The target is an acyl-CoA thioesterase from Myxococcota.

Target sequence: MFRYQRQVRFQEVDAAGLMFFPNFLVVCHEAMEDFFGELSGGYAGLIRGRGLGLPCVALESQFIAPLRHGDTFEVELSVSKLGSRSLQLSYRFVRGAELCATVHQTVVLTDLQRVVSAPMPEDVRELCARHLSPVGGAD

Starting nanobody, numbered sequentially along the chain: QLQLVESGGGLVQAGGSMRLSCAASGTITLYFMGWHRQAPGKQRELVAKIFATLTYYDDSVKGRFTISRDNTKNTVYLQMNSLKVEDTAVYYCAAKYVDDDDYTYWGQGTQVTVSS

Backbone model:
């Protein structure tokens, strides 16, 4: 499981001081970029250097409890399914012991010029395999 | 097993337009969907494909053909404009699951004939 910790910022909240729902998805992307940061060249190297995109083809979310301006929270990122050319990613937003939101995402490794799915590179597969959680032990 | 049924083919004058449809028996969001064609005496060739918001076109059809999809109807379309006699072929709808190497589901094909 990969952990991404940060604080809710003023610009991310609505008039009631609650994180506006699209910003949960922005935070998911931040966590995913940092997750791929271990790769040679990081996330940018995957996209620009290798020419591989990660189109999101399915997304499901649950908003359980609010995150408020100034809250410190963690995003727990795990791989729920590791395909030959695709990934399912699970994001759990936690404030202390409280589960605030979940996001489930399916992405496909895609050669953007040819519009074909690409085989998962060995380093990507190895990273994802270390964070695979199909049984849901922490949940 | 995904089943694909093409429709919309027929006879058209050169310079004309035609729209092909491919109805799938199930959800297509996890498939690369494509149109291929086979002219008499020639090999089957890729014409266009679509996945998510990404599209690809063979150079011979760029600017004239448009592929699109409606996931709520599990249907893929090929809008063909400025048709040429060289576009005469049987057109096949095909699907490739995102984790597969090759297209494994094919329609029966629909004839498009462009007359001068």

Every structure and binding outcome here comes from prediction, with nothing measured.

What does F51L do in the nanobody's CDR2, where F51 rests against target V57 and V108?

Result: The candidate is predicted to bind better and becomes the best design so far. L51 keeps both contacts, and binder A52 and L54 now reach target V57 and P55, respectively, though binder D99 loses a hydrogen bond. The smaller hydrophobic side chain may let CDR2 settle closer.

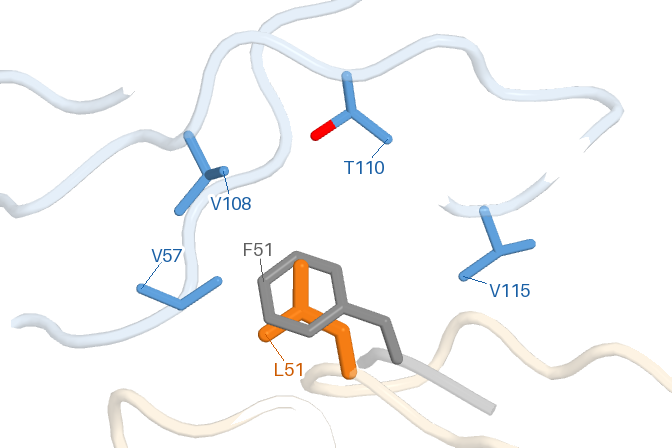
F51L beside target V57, V108, T110 and V115, with the old side chain gray, the new one orange and target residues blue. Each close-up shows one of several predicted models, with close polar atoms joined by dashes; the description keeps to bonds found in a majority of the models.

How about T29I/F32Q/D99S? T29 grazes target V57 and A58, F32 lies against target V115–S117, and D99 hydrogen-bonds to target S84–S86.

Result: Predicted binding is far worse, with no reliable pose. Losing the aromatic ring or the carboxylate could each be responsible.

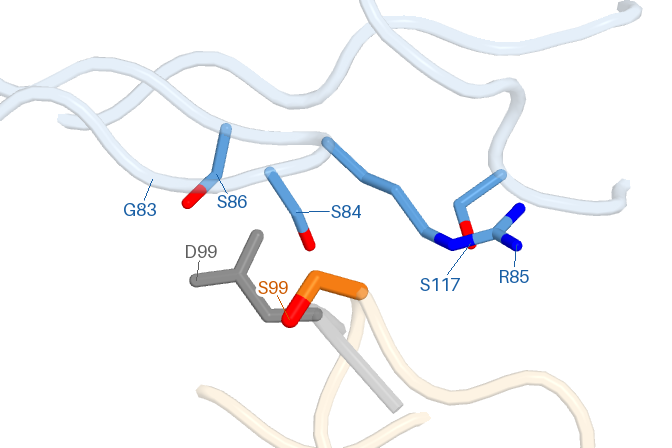
D99S, overlaid on the earlier pose, with target G83–S86 and S117.

What happens with F32R/L51Y/D100Y? F32 covers target V115–S117, L51 meets target V57 and V108, and D100 brushes target R85 and S117.

Result: This candidate is predicted to bind far worse and cannot be placed confidently. A charge and a bulkier ring may both fit poorly among the target's valines.

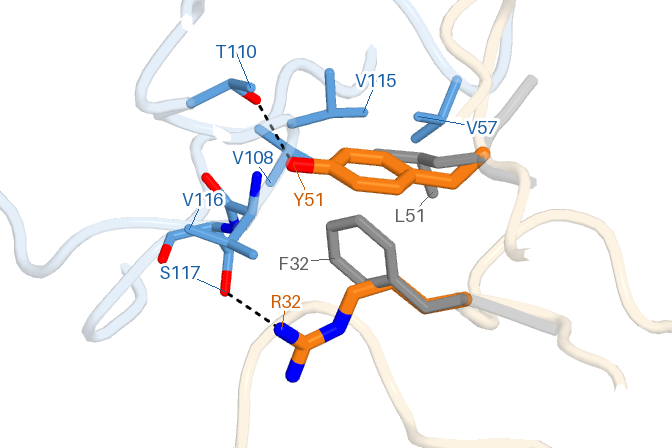
L51Y and F32R with target V57, V108, T110 and V115–S117.

What comes of T29S/D99E/D100E? T29 and D100 only skim the target, while D99 hydrogen-bonds to its S84–S86 stretch.

Result: The design is predicted to bind better, and all three replacements carry forward. E99 nestles against target G83, S84 and R85, bonding to the stretch's backbone and both serine side chains. S29 and E100 remain peripheral, so glutamate's extra reach is a plausible cause, though this candidate does not isolate it.

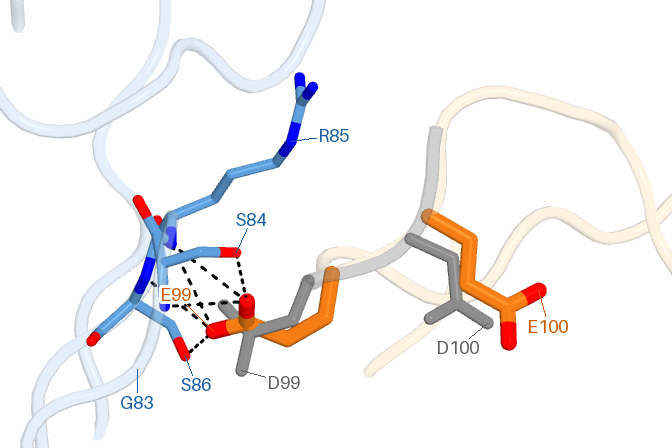
D99E and D100E with target G83–S86.

How does Y56T/E99Y/E100Q fare? Y56 leans on target V115, E99 bonds to target S84–S86, and E100 grazes target S117.

Result: No convincing complex emerges, and predicted binding is far worse. Tyrosine probably cannot reproduce the carboxylate's hydrogen bonds at 99, although the other replacements may contribute.

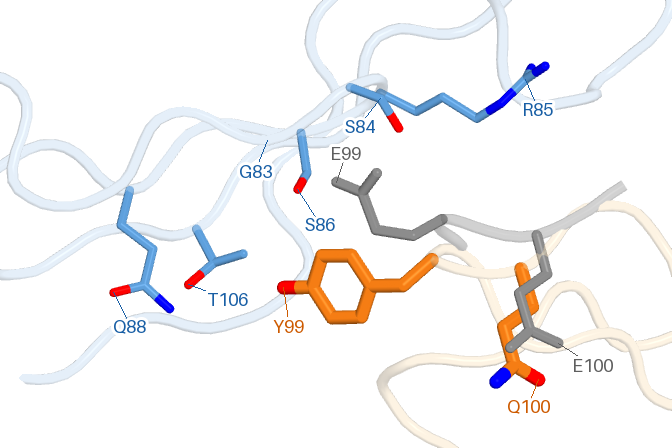
E99Y and E100Q with target G83–S86, Q88 and T106.

What about T104G, at a CDR3 position with no lasting target contact?

Result: Predicted binding is essentially unchanged, and T104 stays. Glycine makes no steady contact either, suggesting this side chain matters little to the interface.

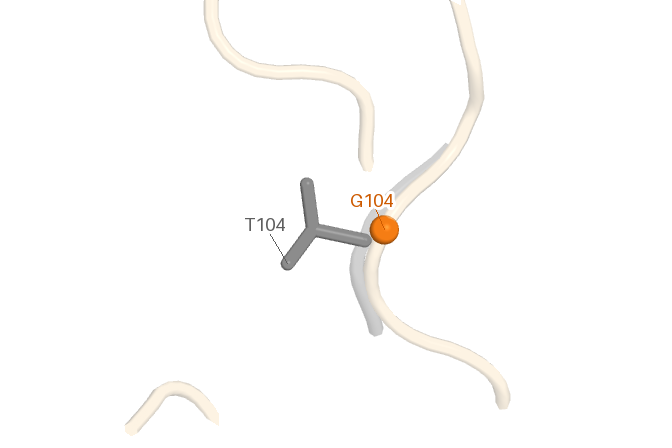
T104G, with no target residue close enough to draw.

Where does F32I/Y56N/T104D lead? F32 spans target V115–S117, Y56 touches target V115, and T104 has no regular partner.

Result: The candidate is predicted to bind about as well and is not kept. I32 contacts only target V116, while N56 retains target V115 and hydrogen-bonds to the target's Q113 backbone. Binder L51 and L54 pick up target T110 and V115, respectively. These gains may offset the missing ring.

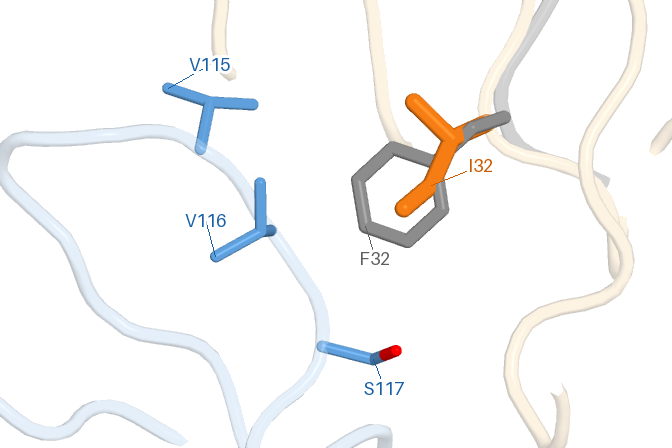
F32I with target V115–S117.

What is the effect of F32I/E99D/E100D? F32 sits on target V115–S117, E99 fits against target G83–S86, and E100 brushes target S117.

Result: It is predicted to bind worse. I32 reaches only target V116, and binder L51 trades target V57 and V108 for T110, while binder L54 gains target V115. D99 still hydrogen-bonds, but D100 loses touch. Poorer hydrophobic packing and the shorter acid at 99 may share the cost.

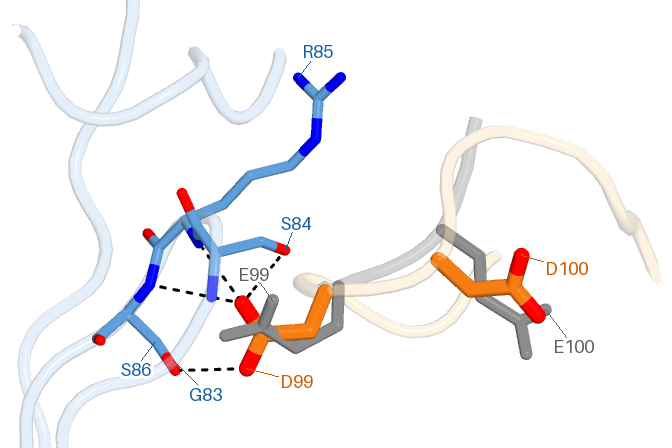
E99D and E100D with target G83–S86.

And E99D alone? E99 both presses against target G83–R85 and hydrogen-bonds to target S84–S86.

Result: This single replacement is predicted to bind worse. D99 keeps the bonds to the target backbone but loses the packing and its side-chain bond to the hydroxyl of target S84. The charge is identical, so glutamate's extra methylene probably lets the acid sit more snugly.

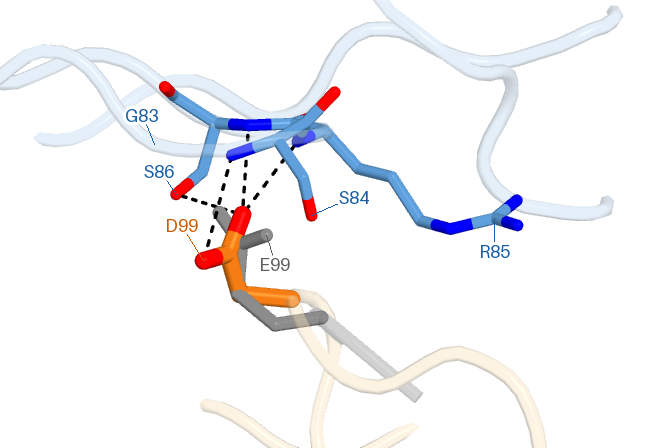
E99D with target G83–S86.

What does K49W do? K49 lies against target V115 and hydrogen-bonds to the backbone of target R114 and V115.

Result: Binding is predicted to be far worse, without a dependable pose. Lysine's slim, flexible chain can deliver an amine to backbone carbonyls, a job that a bulky indole probably cannot do here.

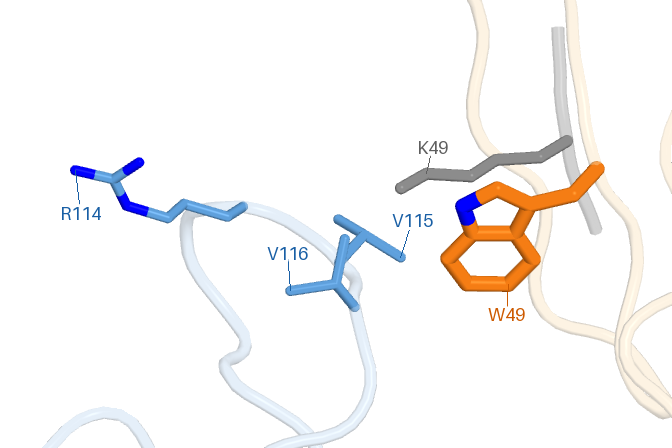
K49W with target R114–V116.

How about L30F/L54K/E99D? L30 contacts target V57 and T106, L54 meets target P55, T110 and L112, and E99 engages target G83–S86.

Result: The candidate is predicted to bind far worse, and its placement is uncertain. E99D is already unfavorable alone, and extra bulk at 30 or a charge in the largely hydrophobic setting of 54 may compound it.

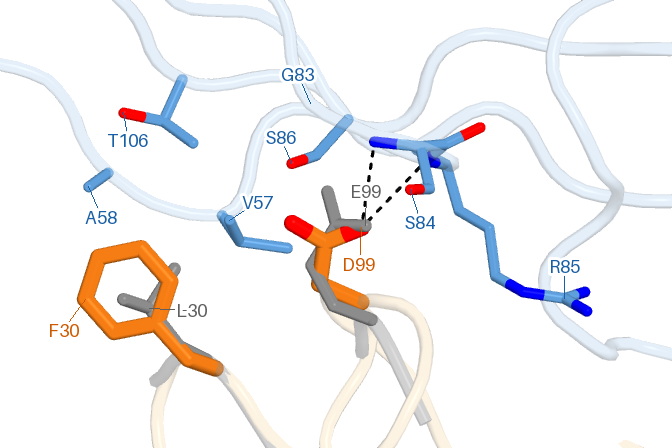
E99D and L30F with target V57, A58, G83–S86 and T106.

What follows from S29M/F32Y/Y56L? S29 skims target V57, F32 covers target V115–S117, and Y56 rests on target V115.

Result: Predicted binding is worse. Yet M29 reaches target A58, L56 adds target R114, and Y32 adds target V108 and T110, hydrogen-bonding to that threonine and the target's S117 backbone. Binder D101 gains packing against target R85, while binder E99 loses its packing against target S84. These contacts, mostly gains, do not explain the outcome.

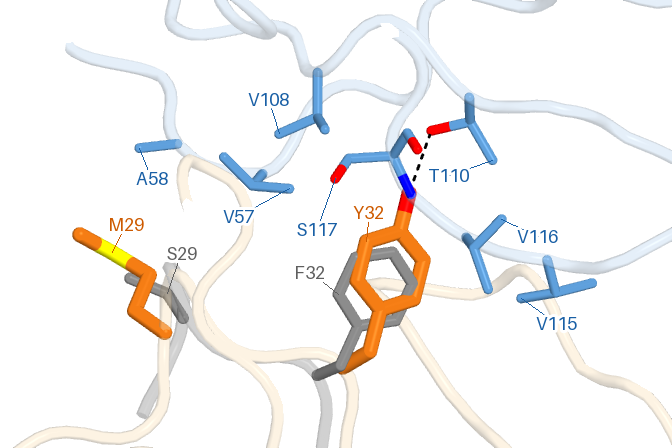
F32Y and S29M with target V57, A58, V108, T110 and V115–S117.

What happens with D101Q, given that D101 forms a salt bridge with target R85?

Result: The design is predicted to bind about equally well, so D101 stays. Q101 lies against the same arginine, suggesting that neutral contact can stand in for this charge pair.

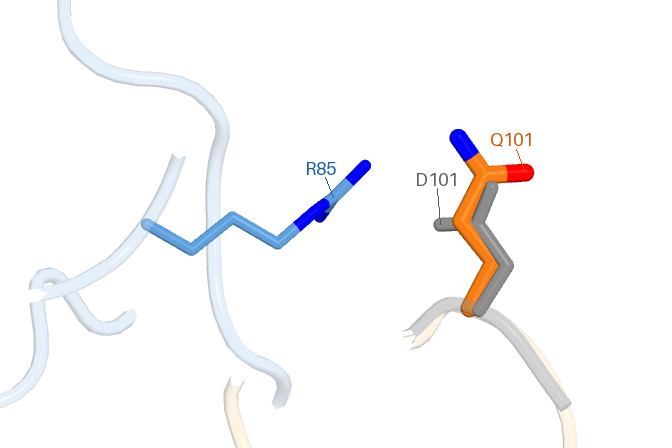
D101Q with target R85.

How does Y56N/D102E/Y103W fare? Y56 touches target V115, while D102 and Y103 in CDR3 have no persistent target partners.

Result: This candidate is predicted to bind better and becomes the best design so far. N56 still touches target V115, and neither E102 nor W103 makes a steady contact. The contacts leave the gain unexplained, and no single replacement can take the credit.

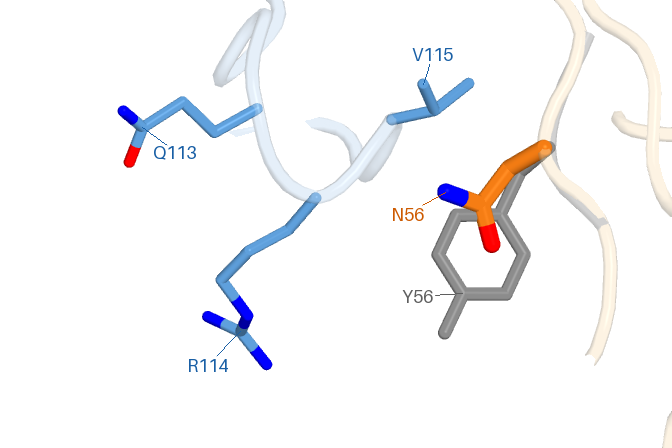
Y56N with target Q113–V115.

What does F32I/E99D/E100D do on this background? F32 lies along target V115–S117, E99 engages target G83–S86, and E100 grazes target R85 and S117.

Result: Here it is predicted to bind far worse. I32 merely brushes target S117, and D99 keeps several hydrogen bonds but loses its packing. Binder L51 swaps target V57 for P55, and binder L54 gains target V115. Loosening two contact patches together probably accounts for the drop.

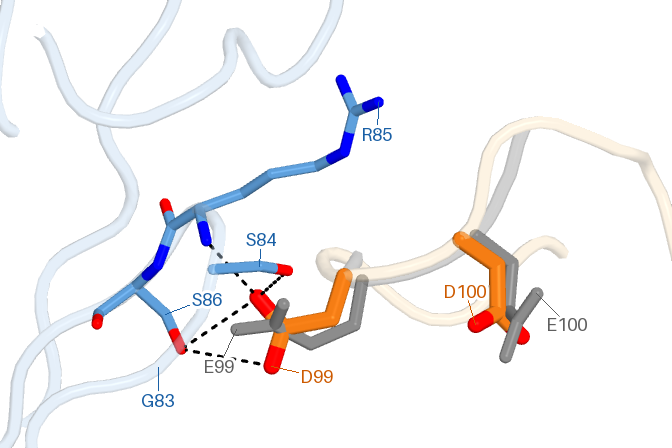
E99D and E100D with target G83–S86.

What about S29T/L51F/E99D, which restores three starting residues? S29 lightly touches target V57 and A58, L51 sits against target V57 and V108, and E99 bonds to target S84–S86.

Result: Far worse binding is predicted, with no trustworthy pose. That agrees with the single replacements that favored leucine at 51 and glutamate at 99.

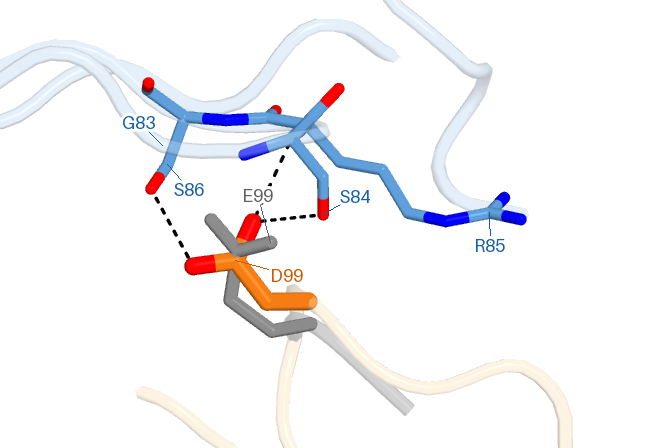
E99D with target G83–S86.

Where does L30I/L54Y/N56G lead? L30 meets target V57 and T106, L54 meets target P55, and N56 meets target V115.

Result: The candidate is predicted to bind worse. Y54 adds target L112, but I30 only grazes target V57 and G56 has no stable contact. Branching closer to the backbone at 30 and removing the side chain at 56 may cost more than the ring adds.

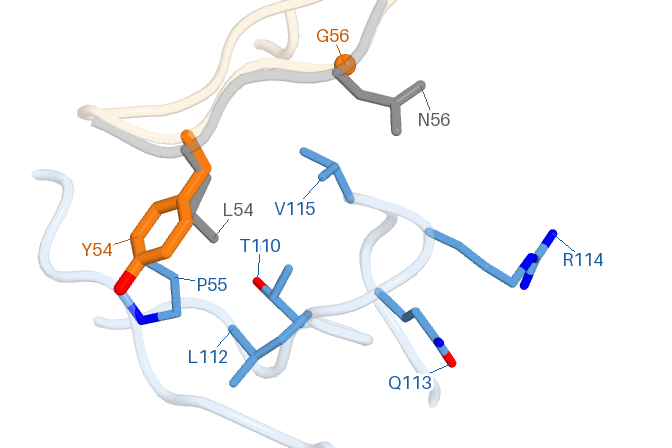
L54Y and N56G with target P55, T110 and L112–V115.

What comes of L30M/F32I/L51N? L30 rests on target V57 and T106, F32 on target V115–S117, and L51 on target V57 and V108.

Result: Predicted binding is far worse, and no pose is well supported. A polar asparagine facing two valines is a likely liability, especially with two other hydrophobic contacts reshaped at once.

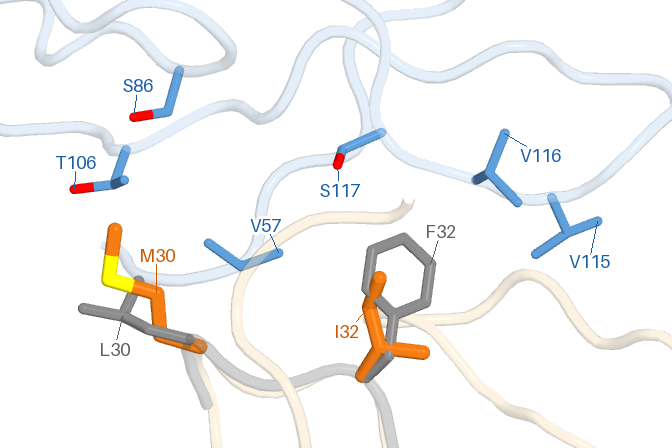
L30M and F32I, overlaid on the earlier pose, with target V57, S86, T106 and V115–S117.

The best design overall carries T29S/F51L/Y56N/D99E/D100E/D102E/Y103W. It is predicted to bind far better than the starting nanobody, with moderate confidence in the modelled interface.

Final sequence: QLQLVESGGGLVQAGGSMRLSCAASGTISLYFMGWHRQAPGKQRELVAKILATLTNYDDSVKGRFTISRDNTKNTVYLQMNSLKVEDTAVYYCAAKYVEEDEWTYWGQGTQVTVSS

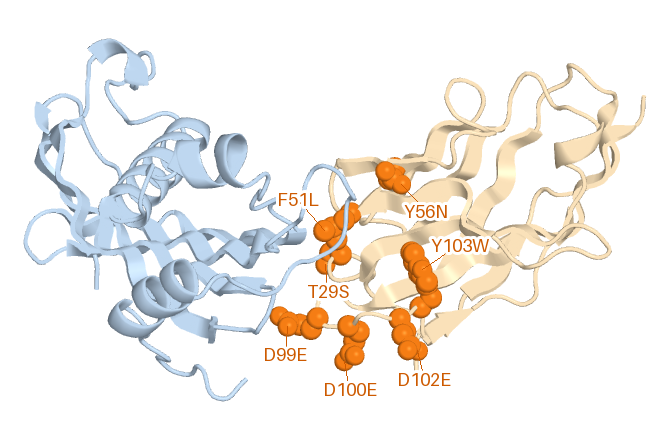
The final complex, with the target pale blue, the binder pale orange and side chains that differ from the start as orange spheres.

So what does this target want from a binder? The predictions favor medium-sized hydrophobic side chains over target V57, T106 and V108, supplied by binder L30, L51 and V98, with L54 against target P55. At target G83–S86, they favor an acid long enough to pack as well as hydrogen-bond, which means glutamate at binder position 99. Along target R114–S117, they favor backbone hydrogen bonds from binder K49 and the broad ring of binder F32, although position 32 is only ever changed alongside others. There is more latitude at binder position 56, which accepts tyrosine or asparagine, and at 101 and 104.

The predictions argue most directly against tryptophan at binder position 49, phenylalanine at 51 and aspartate at 99. They also disfavor combinations that put polar or charged side chains at 32, 51 or 54, and they show that adding contacts does not by itself improve expected binding.